Researcher: The target is an actinomycete CASTOR ACT domain-containing protein, possibly just one domain of it. Its site combines a strand with a neighbouring helical surface.

Target sequence: MPREYSVTITPQILRVLPGRHAIVAGRPSQGDEVAAFVDAPDDPTTVREARAGEETWRAISSHGSAHGLETAGMTASLLVPLAAADVGVFVTSTSRADLVHVAEAQLDLAVTALTEAGHVVER

Starting minibinder: DREKLARRMLAYFYLMNGPYEDVDYEWIGDNTLKAYVTIDGKRYLVIMSFDPKTNTYRFIVYDLNQ

Predicted structure:
Amino acid sequence: MPREYSVTITPQILRVLPGRHAIVAGRPSQGDEVAAFVDAPDDPTTVREARAGEETWRAISSHGSAHGLETAGMTASLLVPLAAADVGVFVTSTSRADLVHVAEAQLDLAVTALTEAGHVVER
Amino acid sequence: DREKLARRMLAYFYLMNGPYEDVDYEWIGDNTLKAYVTIDGKRYLVIMSFDPKTNTYRFIVYDLNQ
Repeated sequence: MPREYSVTITPQILRVLPGRHAIVAGRPSQGDEVAAFVDAPDDPTTVREARAGEETWRAISSHGSAHGLETAGMTASLLVPLAAADVGVFVTSTSRADLVHVAEAQLDLAVTALTEAGHVVER
Repeated sequence: DREKLARRMLAYFYLMNGPYEDVDYEWIGDNTLKAYVTIDGKRYLVIMSFDPKTNTYRFIVYDLNQ
């Protein structure tokens, strides 16, 4: 007998945030405008305001669709379309939302992929 | 873009069923594809479809092994 199942994706309201970030190895330095720091023991990583000449990343936030830490599957609904469009990501979450960083060069492609997947993206 | 849709379907199948060793697919309708998938040496036929009105992906899995 065949097995059948389905997955329904809830559309989210997403917003491209204005900050221009660099994602760099290491702990924050004095003077950094830090957006995030992941204190991983073997690979600490800092997200900070980008400097001239650095590869720039843009954050896409699910803030407009605010959800608690308990909403399973909401992050996957962002990452699957981005992966399907070959968009590289750096993923962070807050207590209320996902923050997905994409390279600035891929921002238009990312917005298109999320829109085609049924999300609303505010720029 | 049909290629992006196929990739989304395959990604959701992967998340629900785990890694697969091999996949071949062909479109059999506007939003429906037929995929032959190998998982842990076993063969499956999977009909994957997407309903844009409900934003729903549906999977029907036929076990091809005896």

Modeller: The binder's fourth strand pairs with the target's strand from Arg3 to Ile9, while its first helix lies across the target's Val80, Pro81 and Ala84. All structures here are computed, so every effect on binding is a prediction, not a measurement.

Researcher: What does p.Arg7Lys + p.Leu15Ala + p.Asn17Leu do to the binder?

Modeller: The combination is predicted to be harmful. Position 7 loses its salt bridge to target Asp86 and its hydrogen bond to Ala84. Leucine at 17 rests on target Tyr5 but cannot keep asparagine's hydrogen bonds to Arg3 and Tyr5, and position 15 stays peripheral. The polar losses may explain it, though no swap is isolated.

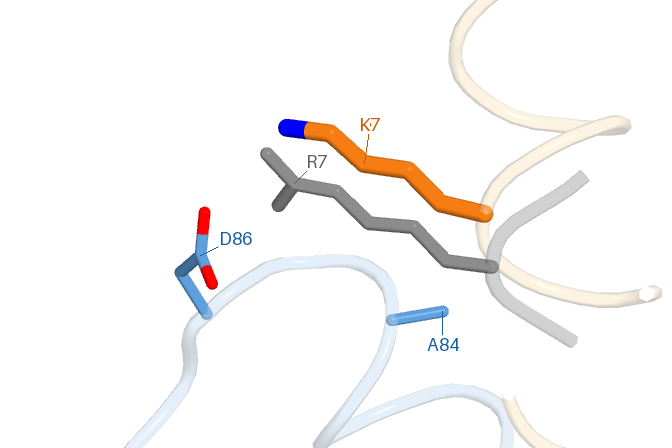
The p.Arg7Lys swap near target Ala84 and Asp86, with the old side chain gray, the new orange and the target blue. Only one of the repeated predictions is pictured each time, with dashes for its possible hydrogen bonds; a bond that most other predictions lack is treated as absent in the text.

Researcher: And p.Phe59Met, in the pairing strand?

Modeller: That is also predicted to be harmful. Both residues pair with target Tyr5 through the backbone and lean on it, so the contacts leave the difference unexplained.

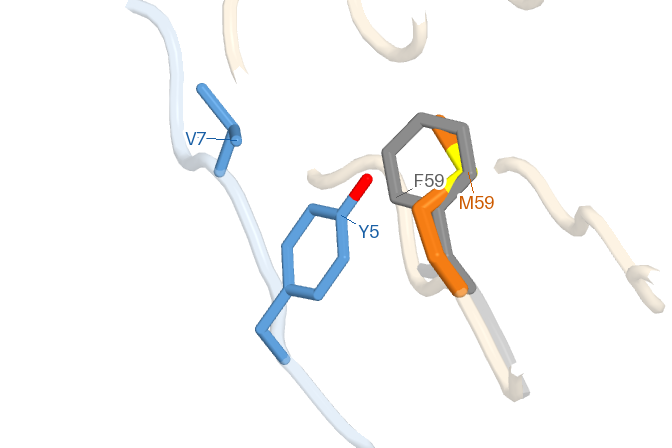
The p.Phe59Met swap beside target Tyr5 and Val7.

Researcher: Next door, p.Ile60Met?

Modeller: It is predicted to be harmless, but no better. Methionine keeps contact with target Glu4 and loses Pro2, which suggests that contact is dispensable.

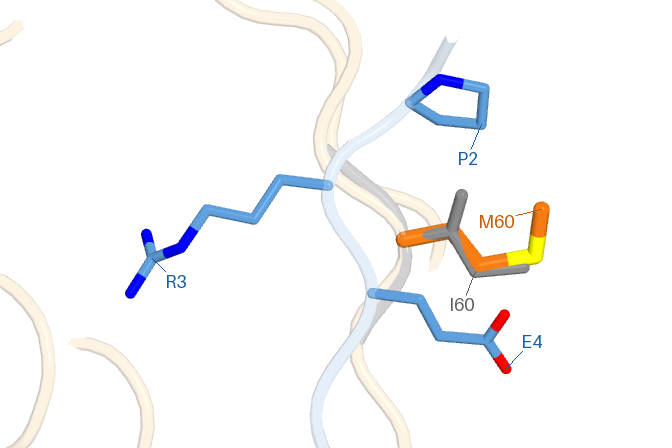
The p.Ile60Met swap with target Pro2, Arg3 and Glu4.

Researcher: What about p.Phe59Ser?

Modeller: Serine is predicted to be helpful and becomes the baseline. Its contacts with target Tyr5 persist. In the helix, binder Arg8 gains a hydrogen bond to the target's Glu116 backbone and binder Tyr12 reaches target Pro81, while binder Arg7 lets go of target Ala84 and Asp86. Any benefit may therefore be indirect.

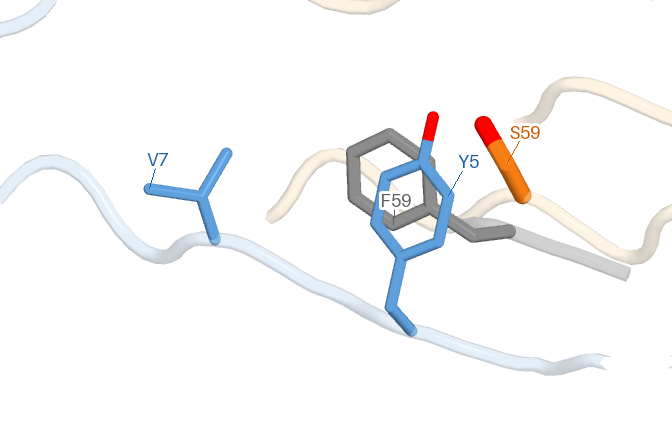
The p.Phe59Ser swap beside target Tyr5 and Val7.

Researcher: From there, p.Lys4Arg + p.Arg7Lys + p.Ser59Phe?

Modeller: Together they are predicted to be helpful, giving a new baseline with Phe59 restored. Previously detached or nearly so, positions 4 and 7 now form salt bridges with target Glu116 and Asp86 and touch Ala85 and Ala84. Binder Arg8 trades target Glu116 for Val80, Pro81 and Ala117. Charge pairing at the rim is a plausible reason, but the swaps share the credit.

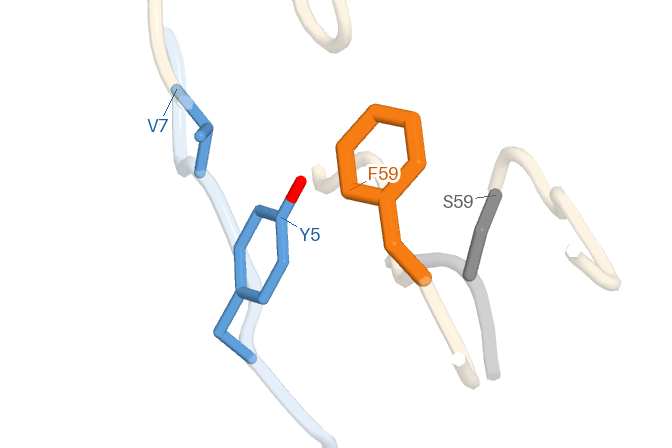
The p.Ser59Phe swap beside target Tyr5 and Val7.

Researcher: How does p.Met16Trp + p.Asn55Trp fare?

Modeller: The prediction is harmless, with no gain, so the baseline stands. Binder Trp16 covers target Tyr5 and Val7 as methionine does. Binder Trp55 spreads onto target Pro11, Ala117 and Gly118 but loses a side-chain hydrogen bond to Ile9, perhaps an even trade.

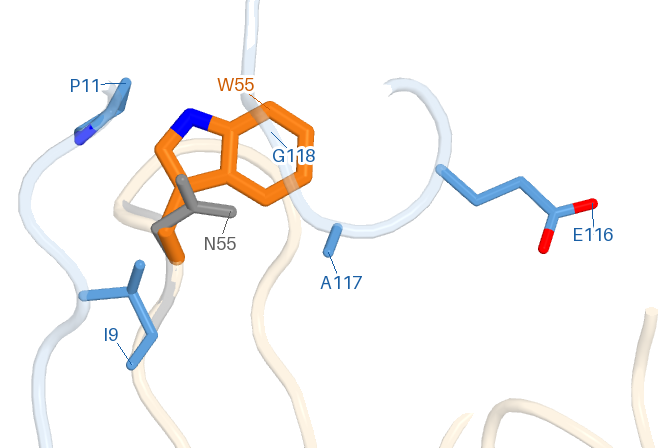
The p.Asn55Trp swap among target Ile9, Pro11, Ala117 and Gly118.

Researcher: And p.Met48Ile, in the third strand?

Modeller: It is predicted to be neutral. Neither side chain makes lasting contact with the target, although binder Phe59 now reaches target Val7.

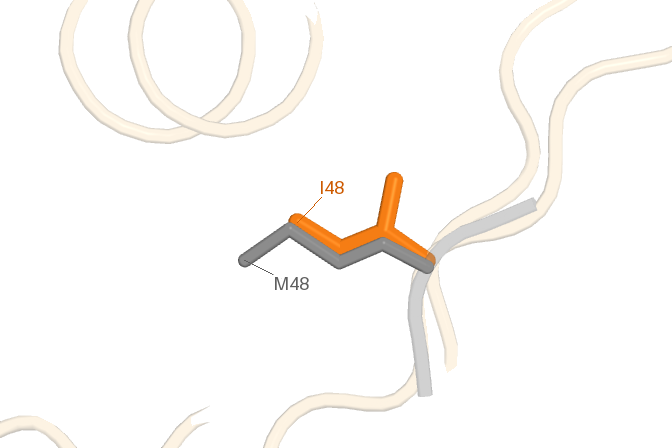
The p.Met48Ile swap, with no target residue close enough to draw.

Researcher: What comes of p.Tyr12Phe + p.Asn55Arg + p.Tyr62Phe?

Modeller: This round is predicted to be very harmful. Yet binder Phe12 keeps target Ile9 and Val80 and adds Val7, and binder Phe62 still meets target Pro2. Binder Arg55 retains the hydrogen bonds to target Ile9 while shifting its packing to Pro11. Two hydroxyls disappear and a charge arrives, but the contacts do not account for so large a drop.

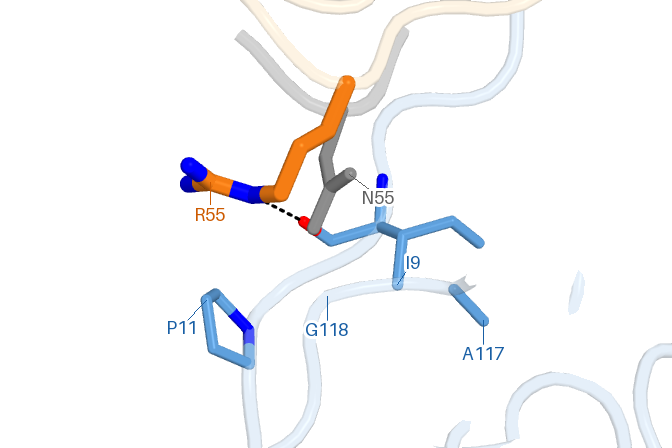
The p.Asn55Arg swap near target Ile9, Pro11 and Ala117.

Researcher: How about p.Met16Asp + p.Phe50Tyr?

Modeller: The pair is predicted to be helpful and is carried forward. Position 16, in the helix, keeps target Tyr5 but gives up Val7. Position 50, in the third strand, goes from no stable contact to brushing target Glu116 and Ala117. Both become more polar, which may suit the interface's edges; either could be responsible.

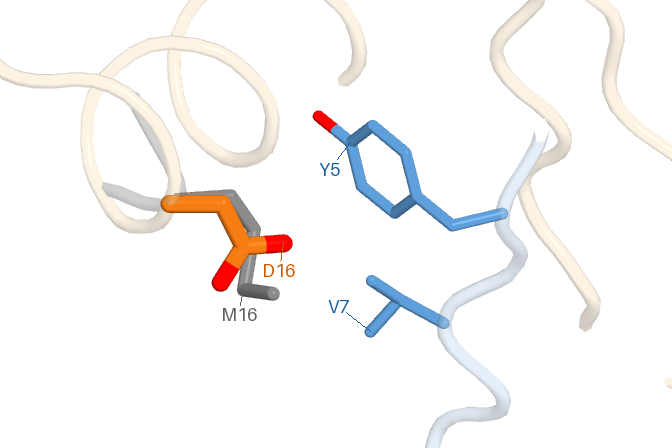
The p.Met16Asp swap beside target Tyr5 and Val7.

Researcher: Within the helix, p.Arg8Tyr + p.Tyr12Gln?

Modeller: These are predicted to be severely harmful, and the binder's placement becomes too uncertain to describe new contacts. In the baseline, Arg8 and Tyr12 cover the target's Ile9, Val80, Pro81 and Ala117, so disturbing both may remove a nonpolar anchor.

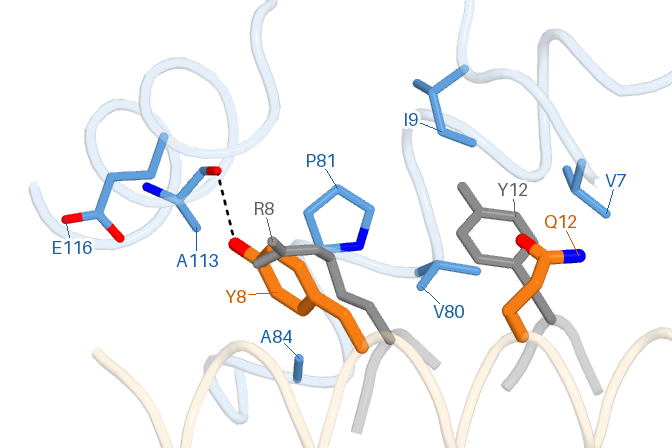
The p.Arg8Tyr + p.Tyr12Gln swaps near target Ile9, Val80 and Pro81.

Researcher: And p.Arg8Met + p.Leu33Ile + p.Tyr57Leu?

Modeller: Again the prediction is very harmful. Binder Met8 keeps target Val80 and gains Ile9, but abandons Pro81 and Ala117. Binder Leu57 preserves the contacts with target Val7 and Ile9, and position 33 stays away from the interface. Arginine's reach may matter, as may the missing ring at 57.

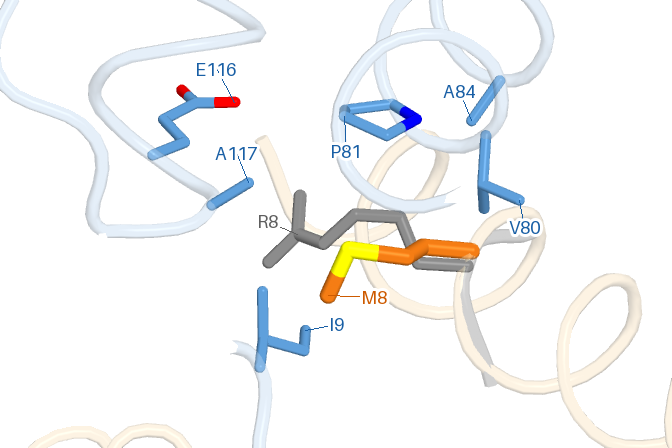
The p.Arg8Met swap near target Ile9, Val80, Pro81 and Ala117.

Researcher: What does p.Tyr12Thr do alone?

Modeller: Even alone, it is predicted to be strongly harmful. Threonine touches target Val7 but loses Ile9 and Val80. It is probably too short to bridge the target's strand and helix as tyrosine does.

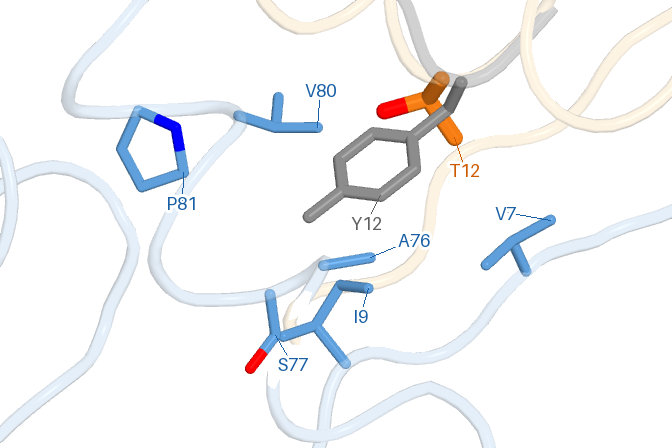
The p.Tyr12Thr swap with target Val7, Ile9 and Val80.

Researcher: Back on the strand, p.Phe59Asn + p.Ile60Phe?

Modeller: Harmful, by the prediction. Binder Asn59 keeps its backbone bond to target Tyr5 but no longer packs there, and binder Asn17 loses its hydrogen bond to that tyrosine. Binder Phe60 retains target Pro2 and Glu4. Looser contact around Tyr5 could be the cause; polarity alone seems unlikely, given serine's result.

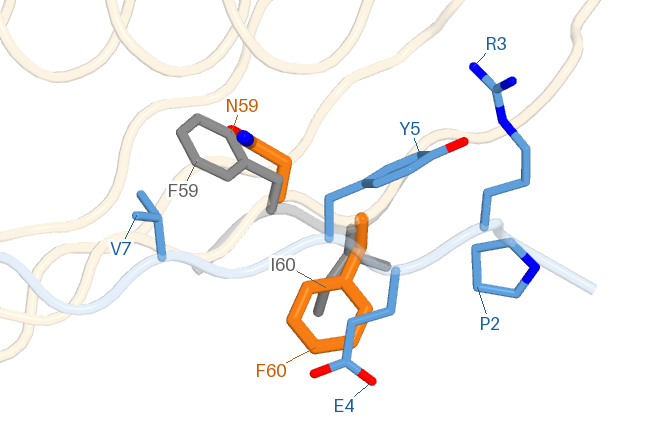
The p.Phe59Asn + p.Ile60Phe swaps along target Pro2, Glu4 and Tyr5.

Researcher: And p.Asn55Thr?

Modeller: Threonine is predicted to be harmless, though it is not adopted. It keeps the hydrogen bonds and packing with target Ile9. The bond to target Ala117 goes, as does binder Arg58's salt bridge to target Glu4, so neither appears essential.

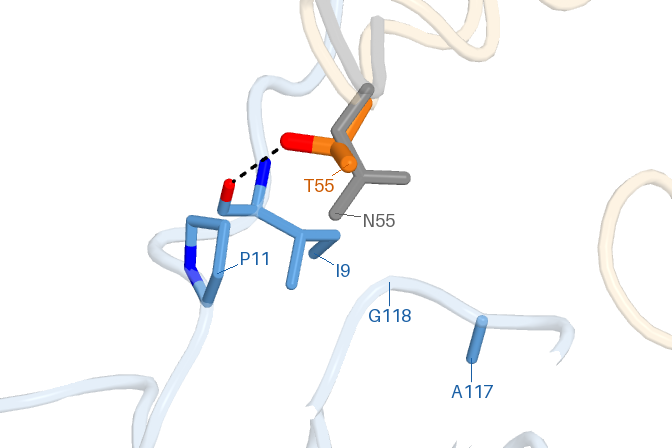
The p.Asn55Thr swap near target Ile9 and Ala117.

Researcher: What about p.Thr56Ile + p.Tyr57Ala + p.Arg58Glu?

Modeller: The trio is predicted to be harmful. Position 56 loses its hydrogen bond to target Thr8, and 57 keeps its backbone pairing but stops covering Ile9. Glutamate at 58 puts a like charge beside target Glu4, replacing a salt bridge. Binder Asn55 also loses hydrogen bonds. Any of these could contribute.

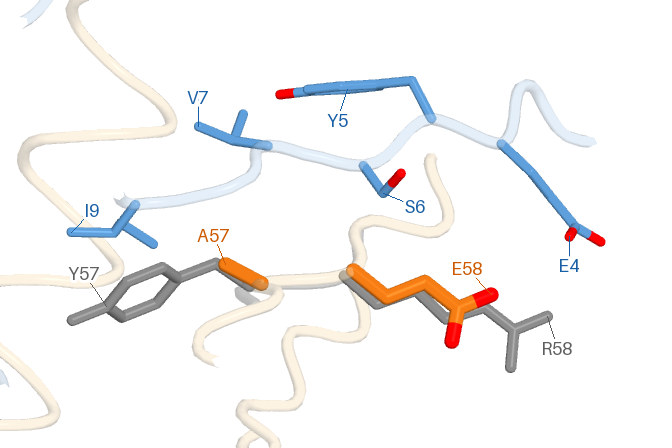
The p.Tyr57Ala + p.Arg58Glu swaps along target Glu4, Val7 and Ile9.

Researcher: How does p.Asp16Lys + p.Thr56Glu compare?

Modeller: It is predicted to be harmful too. Binder Lys16 still touches target Tyr5, while binder Glu56 bonds to target Ser6 instead of Thr8. Either the reversed charge or the displaced hydrogen bond might be costly.

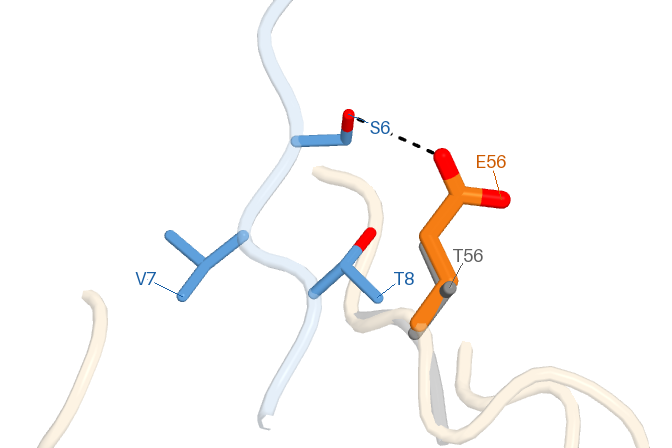
The p.Thr56Glu swap opposite target Ser6 and Thr8.

Researcher: And p.Phe13Ile + p.Thr56Ala?

Modeller: The predicted effect is very harmful. Alanine touches target Thr8 without hydrogen bonding, and binder Asn17 loses its bond to target Tyr5. Position 13 only grazes Tyr5 either way, so its ring may instead support the binder's fold.

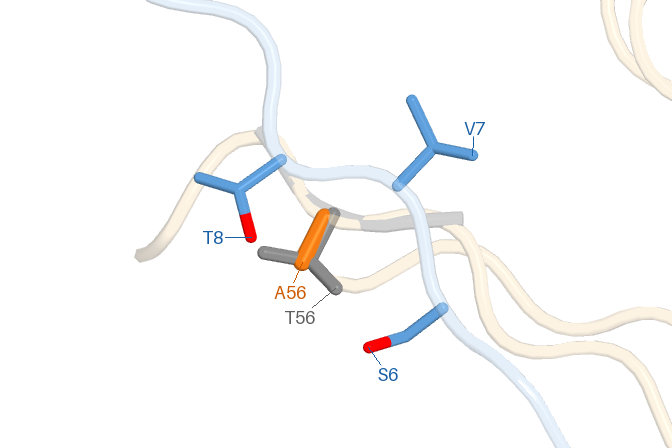
The p.Thr56Ala swap opposite target Ser6 and Thr8.

Researcher: What about p.Asp1Ser, at the N-terminus?

Modeller: It is predicted to be harmless, leaving the baseline unchanged. A glancing contact with target Glu116 becomes a hydrogen bond from the binder's backbone, perhaps worth little at a chain end.

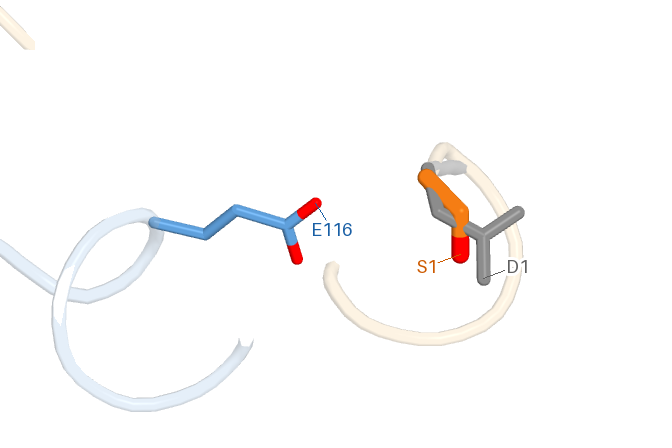
The p.Asp1Ser swap near target Glu116.

Researcher: Which design is best overall?

Modeller: The one carrying p.Lys4Arg + p.Arg7Lys + p.Met16Asp + p.Phe50Tyr, predicted to be far better than the start, with a confidently modelled interface: DRERLAKRMLAYFYLDNGPYEDVDYEWIGDNTLKAYVTIDGKRYLVIMSYDPKTNTYRFIVYDLNQ

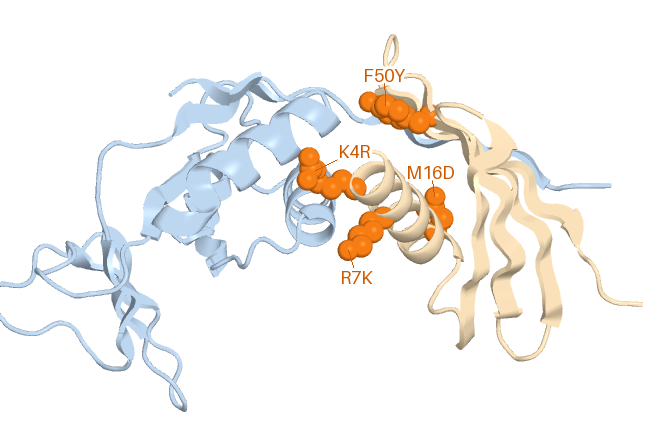
The final complex, target pale blue and binder pale orange, with side chains that differ from the start as orange spheres.

Researcher: So what does this target want?

Modeller: The predictions favor a strand that pairs through binder positions 55, 57, 59 and 61, beside a helix whose Tyr12 and Arg8 cover the target's nonpolar patch around Ile9, Val80 and Pro81. The clearest single lesson is to keep a large side chain at 12, preferably tyrosine.

Evidence from combined swaps favors positive residues at binder 4 and 7, facing target Glu116 and Asp86, and hydrogen-bonding Asn17 and Thr56, facing target Tyr5 and Thr8. It also supports the binder's Phe13, Tyr57 and the Asp16 and Tyr50 pair. Binder positions 1, 48 and 60 tolerate the swaps tried, and 55 accepts threonine. At 59, phenylalanine or serine is favored over methionine. The predictions discourage replacing binder Arg8, removing those hydrogen bonds or placing an acid opposite target Glu4.